Changing a nanobody against a TusA family sulfurtransferase

The target is a TusA family sulfurtransferase protein from Oceanospirillales.

Target sequence: MQTNIKQDIIDASGLACPLPLLKVKQWLARAEPGARLRVIADDPGSARDIPRFLAASPHQLLRETRTDNIWVGEIEAGQ

Starting nanobody, numbered sequentially along the chain: QVQLVESGGGLVQAGGSLRLSCAVSGRTSNIAHAGWFRQAPGKEREFVATISWIRGITLYADSVKGRFTISRDTAKNMVFLQMNSLKIEDTALYYCAVFLRDPRGDPYTYSATIYWGQGTQVTVSS

Predicted structure:
Amino acid sequence: MQTNIKQDIIDASGLACPLPLLKVKQWLARAEPGARLRVIADDPGSARDIPRFLAASPHQLLRETRTDNIWVGEIEAGQ
Amino acid sequence: QVQLVESGGGLVQAGGSLRLSCAVSGRTSNIAHAGWFRQAPGKEREFVATISWIRGITLYADSVKGRFTISRDTAKNMVFLQMNSLKIEDTALYYCAVFLRDPRGDPYTYSATIYWGQGTQVTVSS
Repeated sequence: MQTNIKQDIIDASGLACPLPLLKVKQWLARAEPGARLRVIADDPGSARDIPRFLAASPHQLLRETRTDNIWVGEIEAGQ
Repeated sequence: QVQLVESGGGLVQAGGSLRLSCAVSGRTSNIAHAGWFRQAPGKEREFVATISWIRGITLYADSVKGRFTISRDTAKNMVFLQMNSLKIEDTALYYCAVFLRDPRGDPYTYSATIYWGQGTQVTVSS
């Protein structure tokens, strides 16, 4: 299987609000439509703020989970 | 750079269970997460589940939540998928995958290259 498929990852563990959301926004600004991103964040606000930002955007949250204070989401860039 | 070998597939009646295993060998020090994907005839390969390597955080496709459980053994470099309450629509070729972190990545933002096994067939009959 063969051609080098990659997934970009933002591991924002240990970063304070709003840095995880800011990194997501910066990545999305440069992403091609359809590009996939996995995000890990453990600050108190990211589990609310990242999904809320995406819901008002052309980008899609494909799946997410929250385990204690750790939020993980997979995002597909839109437009 | 890594090799993945799936096993445990087979024929099972609806409502039954199967446990898939995946042995990972080679350069395994940079696994970010591992997962299972599946492909039914005439369809695109679809996400089933992933597990982060160090912390064990799991993600599932909505269609398998509550029925499938992903796990891994980091000491033996094994990935597992316990599939319960199987449905006919679960019939597919199941692929193990590992996501190897690019060694030149930034600590916060990096890429992972996806490596695939050859797949193991799961067939669910009525």

Nothing here was measured: every structure and every effect on binding is a computer prediction.

1. The nanobody's H33, in CDR1, hydrogen bonds to target Q7 and rests against target R38. Does H33D improve or worsen predicted binding? It worsens it greatly, and the starting design remains the parent sequence. The model cannot place this variant reliably, so its contacts are unknown. A short, charged aspartate may be unable to stand in for the histidine ring, even with an arginine nearby.

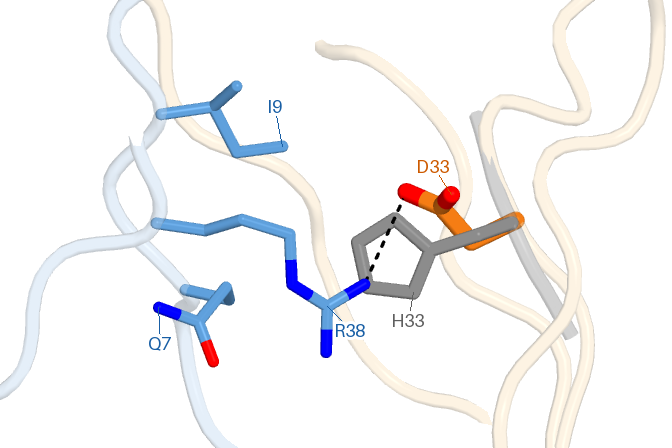
H33D beside target Q7, I9 and R38, with the old side chain in gray, the new one in orange and the target's residues in blue. Throughout, dashed lines are the polar contacts of just the one model drawn; only those that persist from model to model count as bonds in the text.

2. In CDR2, I57 lies against target I70 and V72. Is the I57V variant predicted to bind more strongly or more weakly? Much more weakly, so the change is dropped. Valine still reaches both residues and binder T50 now leans on target R38, but binder L59 loses target V72 and binder H33 loses its bond to target Q7. The smaller side chain may fill this hydrophobic patch less well, unsettling its neighbours.

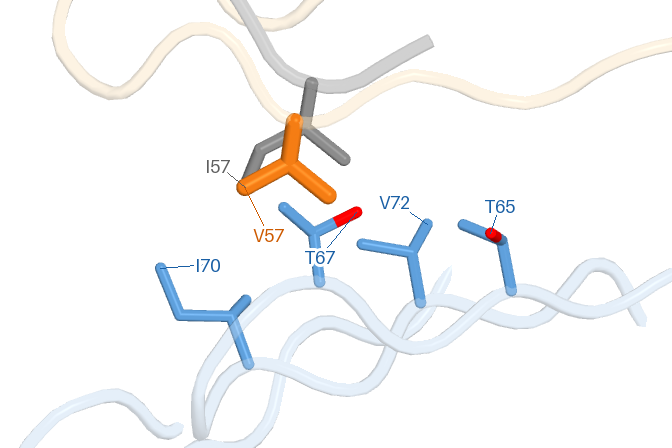
I57V with target T65, T67, I70 and V72.

3. In CDR3, D102 forms a salt bridge with target K6, while Y108 touches target L15 and K23 and bonds backbone to backbone with target D11. If D102Y and Y108S were the only differences from the parent sequence, would predicted binding remain the same? No, it would fall sharply, and neither is kept. No dependable complex emerges. The pair removes both a charge and a large ring, and this step cannot say which loss matters.

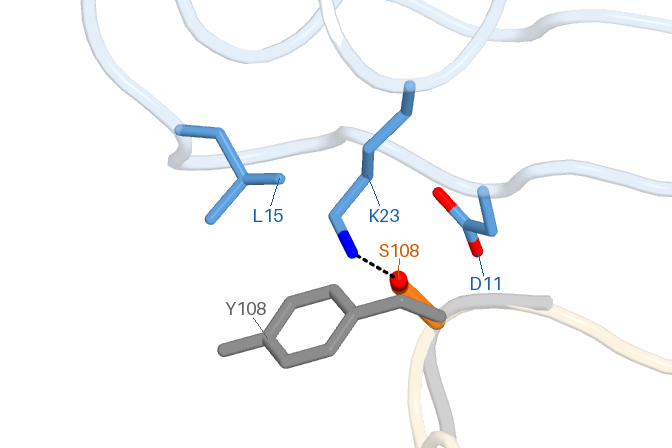
Y108S with target D11, L15 and K23.

4. Next to Y108, which meets target D11, L15 and K23, the binder's T109 touches target I10. Do Y108W and T109F make the nanobody bind better in the model? Yes, predicted binding goes up, and this becomes the parent sequence. W108 keeps the backbone bond to D11, though not the tyrosine's other contacts, and F109 spreads across target D8, I10 and W27. Binder D102 loses its salt bridge. Broader burial of the surface between the target's strand and helix is a plausible reason for the gain, but the credit belongs to the pair.

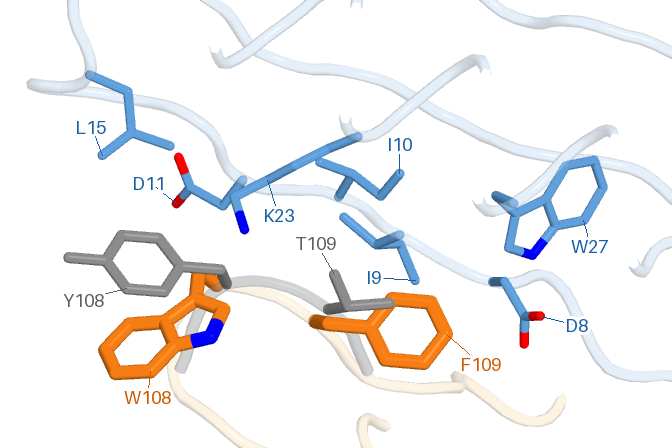
Y108W and T109F with target D8, I9, I10, D11, L15, K23 and W27.

5. Binder H33 still bonds to target Q7 and lies against target R38. Weaker or stronger, by prediction: the nanobody with H33E? Far weaker, and the parent sequence stands. Glutamate makes a salt bridge with R38, but the Q7 bond disappears and binder L59 loses touch with target E74. In this setting, the new charge pair apparently does not repay what the histidine provided.

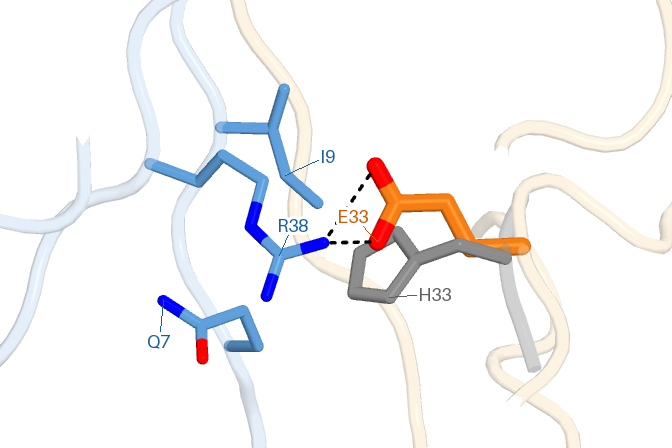
H33E with target Q7, I9 and R38.

6. In CDR3, F99 rests on target Q7, and T113 only grazes target N4, I5 and K6. What is the expected effect of F99L and T113Y on complex formation? It is predicted to be strongly disfavoured, so both are discarded. The variant has no trustworthy docked position. Leucine may cover Q7 less well than a flat ring, or tyrosine may crowd the place where CDR3 runs along the target.

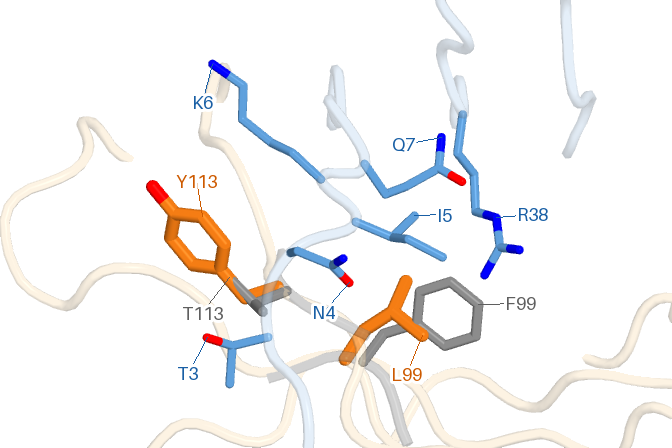
T113Y and F99L with target T3, N4, I5, K6, Q7 and R38.

7. Binder I57 contacts target I70 and V72, and S111 in CDR3 hydrogen bonds to target D8. Do I57L and S111G improve or worsen predicted binding? They worsen it and are left behind. Leucine keeps both hydrophobic partners, while glycine hardly meets Q7 or D8. Binder R104 gains a salt bridge to D8 and binder W108 reaches target I10, but binder L59 loses target E74. The missing serine hydroxyl, a looser backbone or leucine's different branching could each be responsible.

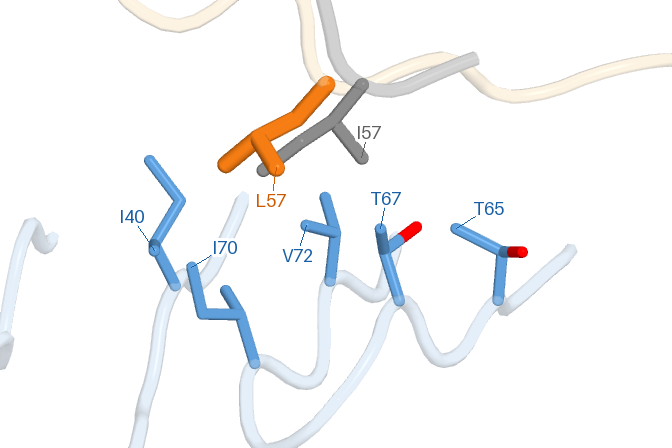
I57L with target I40, T65, T67, I70 and V72.

8. Binder D102 has had no steady contact with the target since step 4. Is the D102Y variant's predicted binding stronger or weaker? Stronger, and it becomes the parent sequence. The tyrosine makes no steady contact either, but binder R104 forms a salt bridge with target D8, while binder Y110 loses its packing against target I9. The benefit looks indirect: removing an acid may free R104 or reshape the loop. It also points toward Y108S as the trouble in step 3, although the background differed.

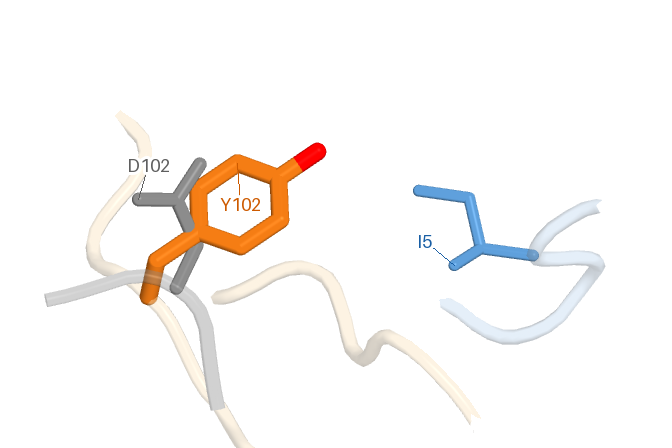
D102Y with target I5.

9. L59, in CDR2, lies across target R63, E64 and T65, and binder F99 covers target Q7. With L59M and F99D as the only differences, would predicted binding stay the same? No, it would drop steeply, and the parent sequence is unchanged. The model settles on no reliable arrangement. As in step 6, the ring at 99 is gone, which suggests that it matters, but the more flexible methionine could also contribute.

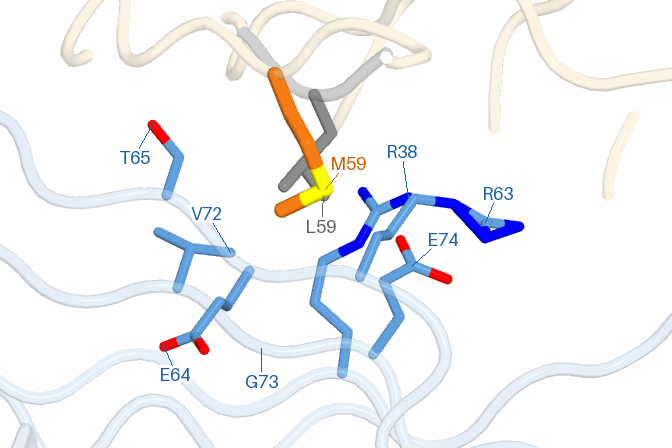
L59M with target R38, R63, E64, T65, V72, G73 and E74.

10. Binder H33 engages target Q7 and R38, whereas S52 in CDR2 has no lasting contact. Do H33E and S52L help the nanobody bind in the model? Yes, predicted binding rises, and both enter the parent sequence. E33 forms a salt bridge with R38, L52 settles against target I40 and V72, and binder Y110 regains its packing on target I9. Since H33E alone did badly in step 5, leucine filling a hydrophobic gap is the likelier source of the gain. However, S52L is not tried alone, and Y102 has also arrived since then.

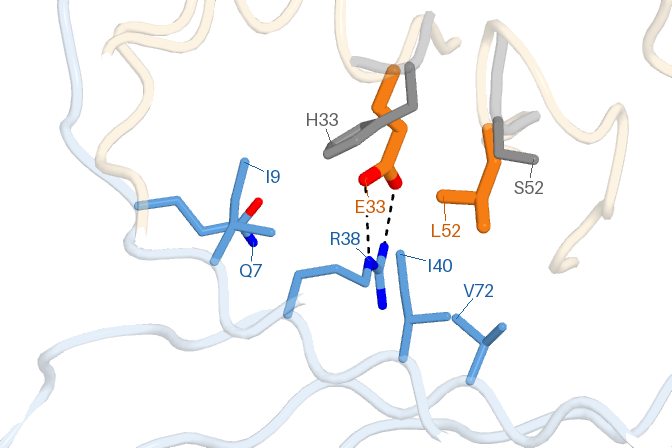
H33E and S52L with target Q7, I9, R38, I40 and V72.

11. Binder E33 now pairs with target R38, and binder S111 bonds to target D8. Weaker or stronger in the prediction: the nanobody with E33Y and S111A? Weaker, so neither is retained. Y33 hydrogen bonds to target Q7 and lies against I9 and R38, but the salt bridge is gone. Alanine only skims Q7 and D8, and binder L52 loses target V72. As in step 7, removing the hydroxyl at 111 accompanies a decline, though the tyrosine may share the blame.

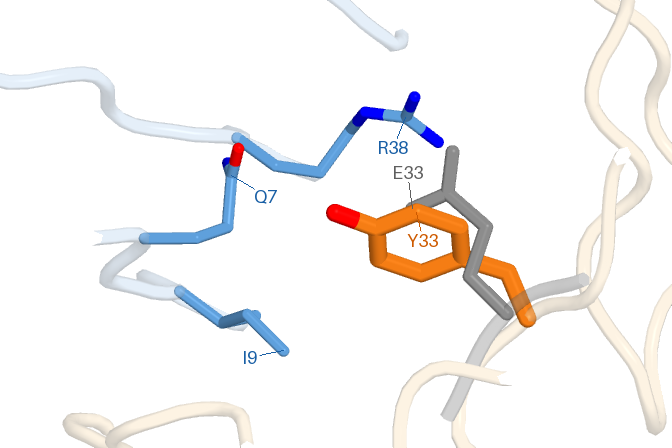
E33Y with target Q7, I9 and R38.

12. Binder L59 contacts target R63, E64, T65 and V72, while Y115 in CDR3 just brushes target Q2. How should L59R and Y115L affect complex formation? It is predicted to be heavily disfavoured, and the pair is set aside. No credible complex is modelled. Arginine would bring positive charge close to target R38 and R63 and give up leucine's hydrophobic fit, though Y115 might also be supporting the binder's own loop.

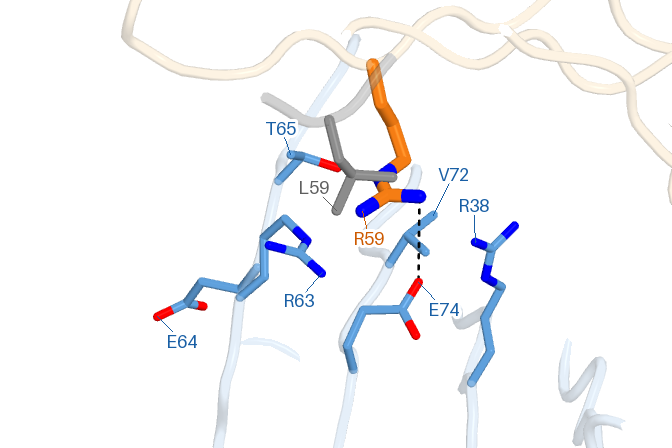
L59R with target R38, R63, E64, T65, V72 and E74.

13. Binder E33 holds its salt bridge to target R38, and W108 now lies against target I10 and K23 while bonding to the D11 backbone. Do E33H and W108G improve or worsen modelled binding? They worsen it considerably and are not adopted. H33 bonds to target Q7 and R38 and touches I9, and binder F109 picks up I10. Glycine preserves only the backbone bond. Histidine served at 33 in earlier parent sequences, so the missing tryptophan ring is the more probable cause.

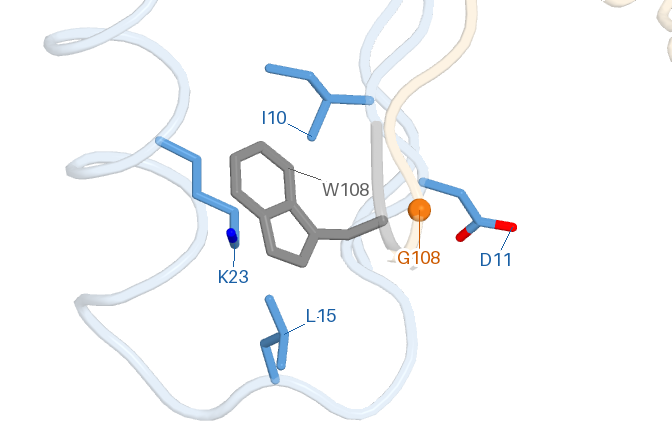
W108G with target I10, D11, L15 and K23.

14. Binder W108 meets target I10, D11 and K23, and its neighbour F109 rests against target D8 and W27. Is binding with W108L and F109T predicted to be stronger or weaker? Much weaker, and both rings stay in the parent sequence. The variant cannot be docked with any certainty. Two smaller side chains probably leave the surface between strand and helix poorly covered, in keeping with step 4.

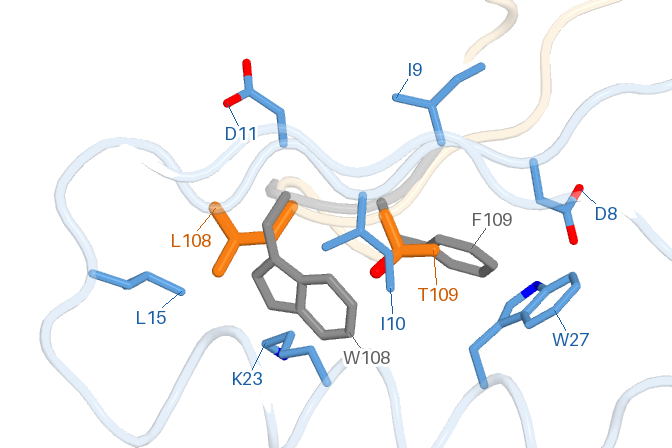
W108L and F109T with target D8, I9, I10, D11, L15, K23 and W27.

15. In the current parent sequence, Y102 hydrogen bonds to target K6, and R104, also in CDR3, has a salt bridge to target D8. Would predicted binding hold steady with Y102F and R104K? No, it would decrease, so both are dropped. F102 has no stable contact and K104 scarcely reaches D8. Binder F109 gains target I10, while binder L59 loses target V72. Although conservative, these changes remove the tyrosine hydroxyl and arginine's forked tip, and either loss could account for the decline.

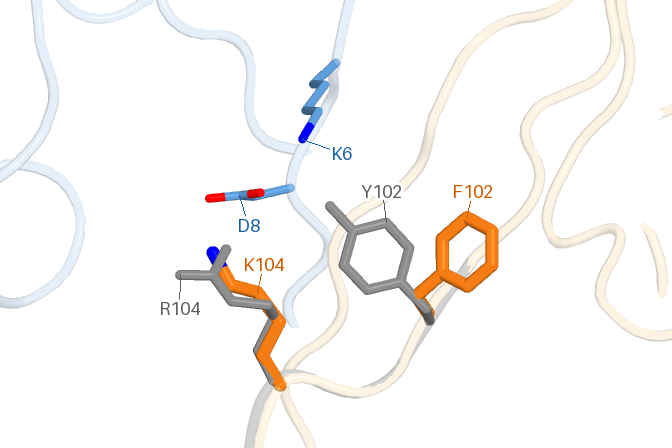
R104K and Y102F with target K6 and D8.

16. Binder R104 pairs with target D8, and Y110 in CDR3 meets target I9 through both its ring and a backbone hydrogen bond. Are R104P and Y110V expected to make the nanobody bind better? No, it is predicted to bind far worse, and the parent sequence stays. The model finds no convincing placement. Proline removes the charge and restricts the loop, while valine offers I9 much less surface, and their effects cannot be separated.

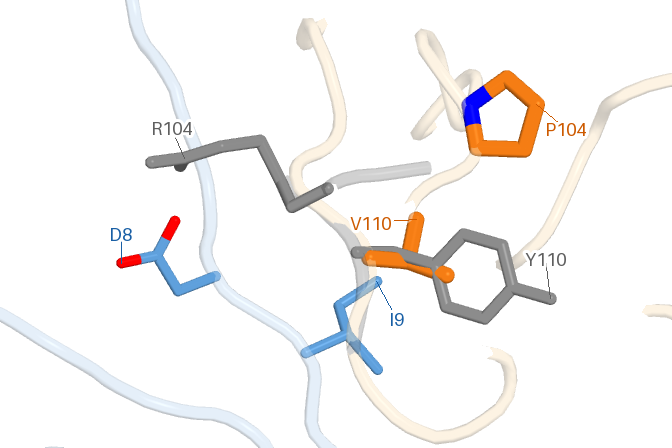
Y110V and R104P with target D8 and I9.

17. T58, in CDR2, is in only faint contact with target T65, and A112 in CDR3 bonds backbone to backbone with target Q7. Weaker or stronger, as modelled: the nanobody with T58N and A112Y? Far weaker, so neither goes forward. N58 remains peripheral, and Y112 keeps the backbone bond while adding contact with Q7 and I9. Yet binder F99, L59 and W108 lose their contacts with target Q7, V72 and I10, respectively. The bulky ring may wedge the partners apart, although T58N is not ruled out.

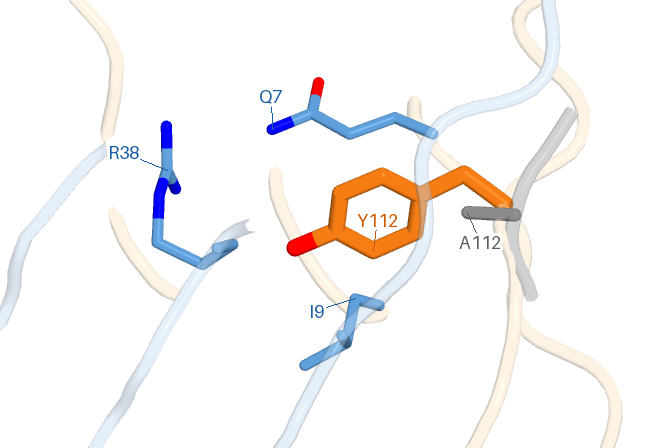
A112Y with target Q7, I9 and R38.

18. Binder L52 sits against target I40 and V72, and binder W108 engages target I10, D11 and K23. What should L52S and W108L do to complex formation? It is predicted to be strongly disfavoured, and both are rejected. No reliable structure of the complex results. Shrinking these side chains probably strips hydrophobic cover from separate parts of the interface at once.

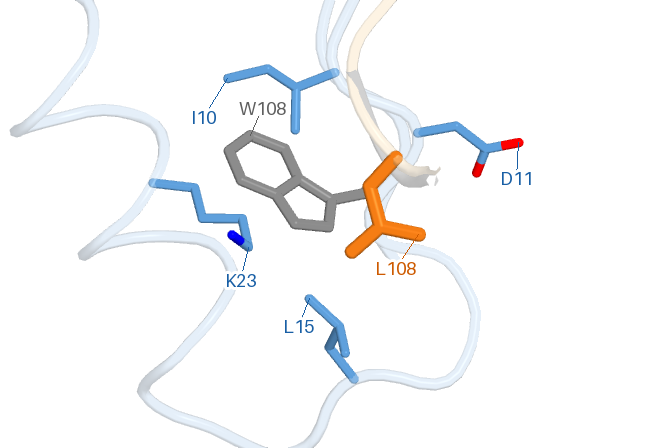
W108L with target I10, D11, L15 and K23.

The best design overall is the parent sequence from step 10, carrying H33E, S52L, D102Y, Y108W and T109F. It is predicted to bind far better than the starting nanobody, with a confidently modelled interface.

Final sequence: QVQLVESGGGLVQAGGSLRLSCAVSGRTSNIAEAGWFRQAPGKEREFVATILWIRGITLYADSVKGRFTISRDTAKNMVFLQMNSLKIEDTALYYCAVFLRYPRGDPWFYSATIYWGQGTQVTVSS

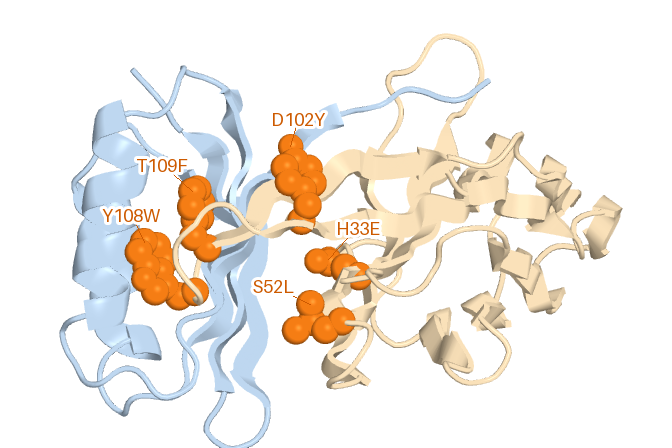
The whole final complex, with the target in pale blue, the binder in pale orange and the side chains that differ from the start as orange spheres.

What does this target want from a binder? The predictions favour a CDR3 that runs along the target's strand from I5 to D11, making backbone hydrogen bonds through binder positions 108, 110, 112 and 114. Aromatic side chains suit this loop: W108 and F109 cover target I10, K23 and W27, Y110 covers I9, and F99 covers Q7. Binder S111 and R104 supply polar partners for target D8, and Y102 offers a hydroxyl to K6.

On the neighbouring sheet, the predictions favour branched hydrophobic residues, with binder L52, I57 and L59 gathered around target V72 and reaching I40, I70 and the stretch from R63 to T65. Glutamate at binder position 33 pairs with target R38, but is favoured only in the design that also has L52 and Y102.

The predictions argue against valine at 57, or an acid at 33 without that support. Less certainly, because the changes came in pairs, they argue against shrinking 108, losing the ring at 99 or the hydroxyl at 111, putting a positive charge at 59 and adding bulk at 112.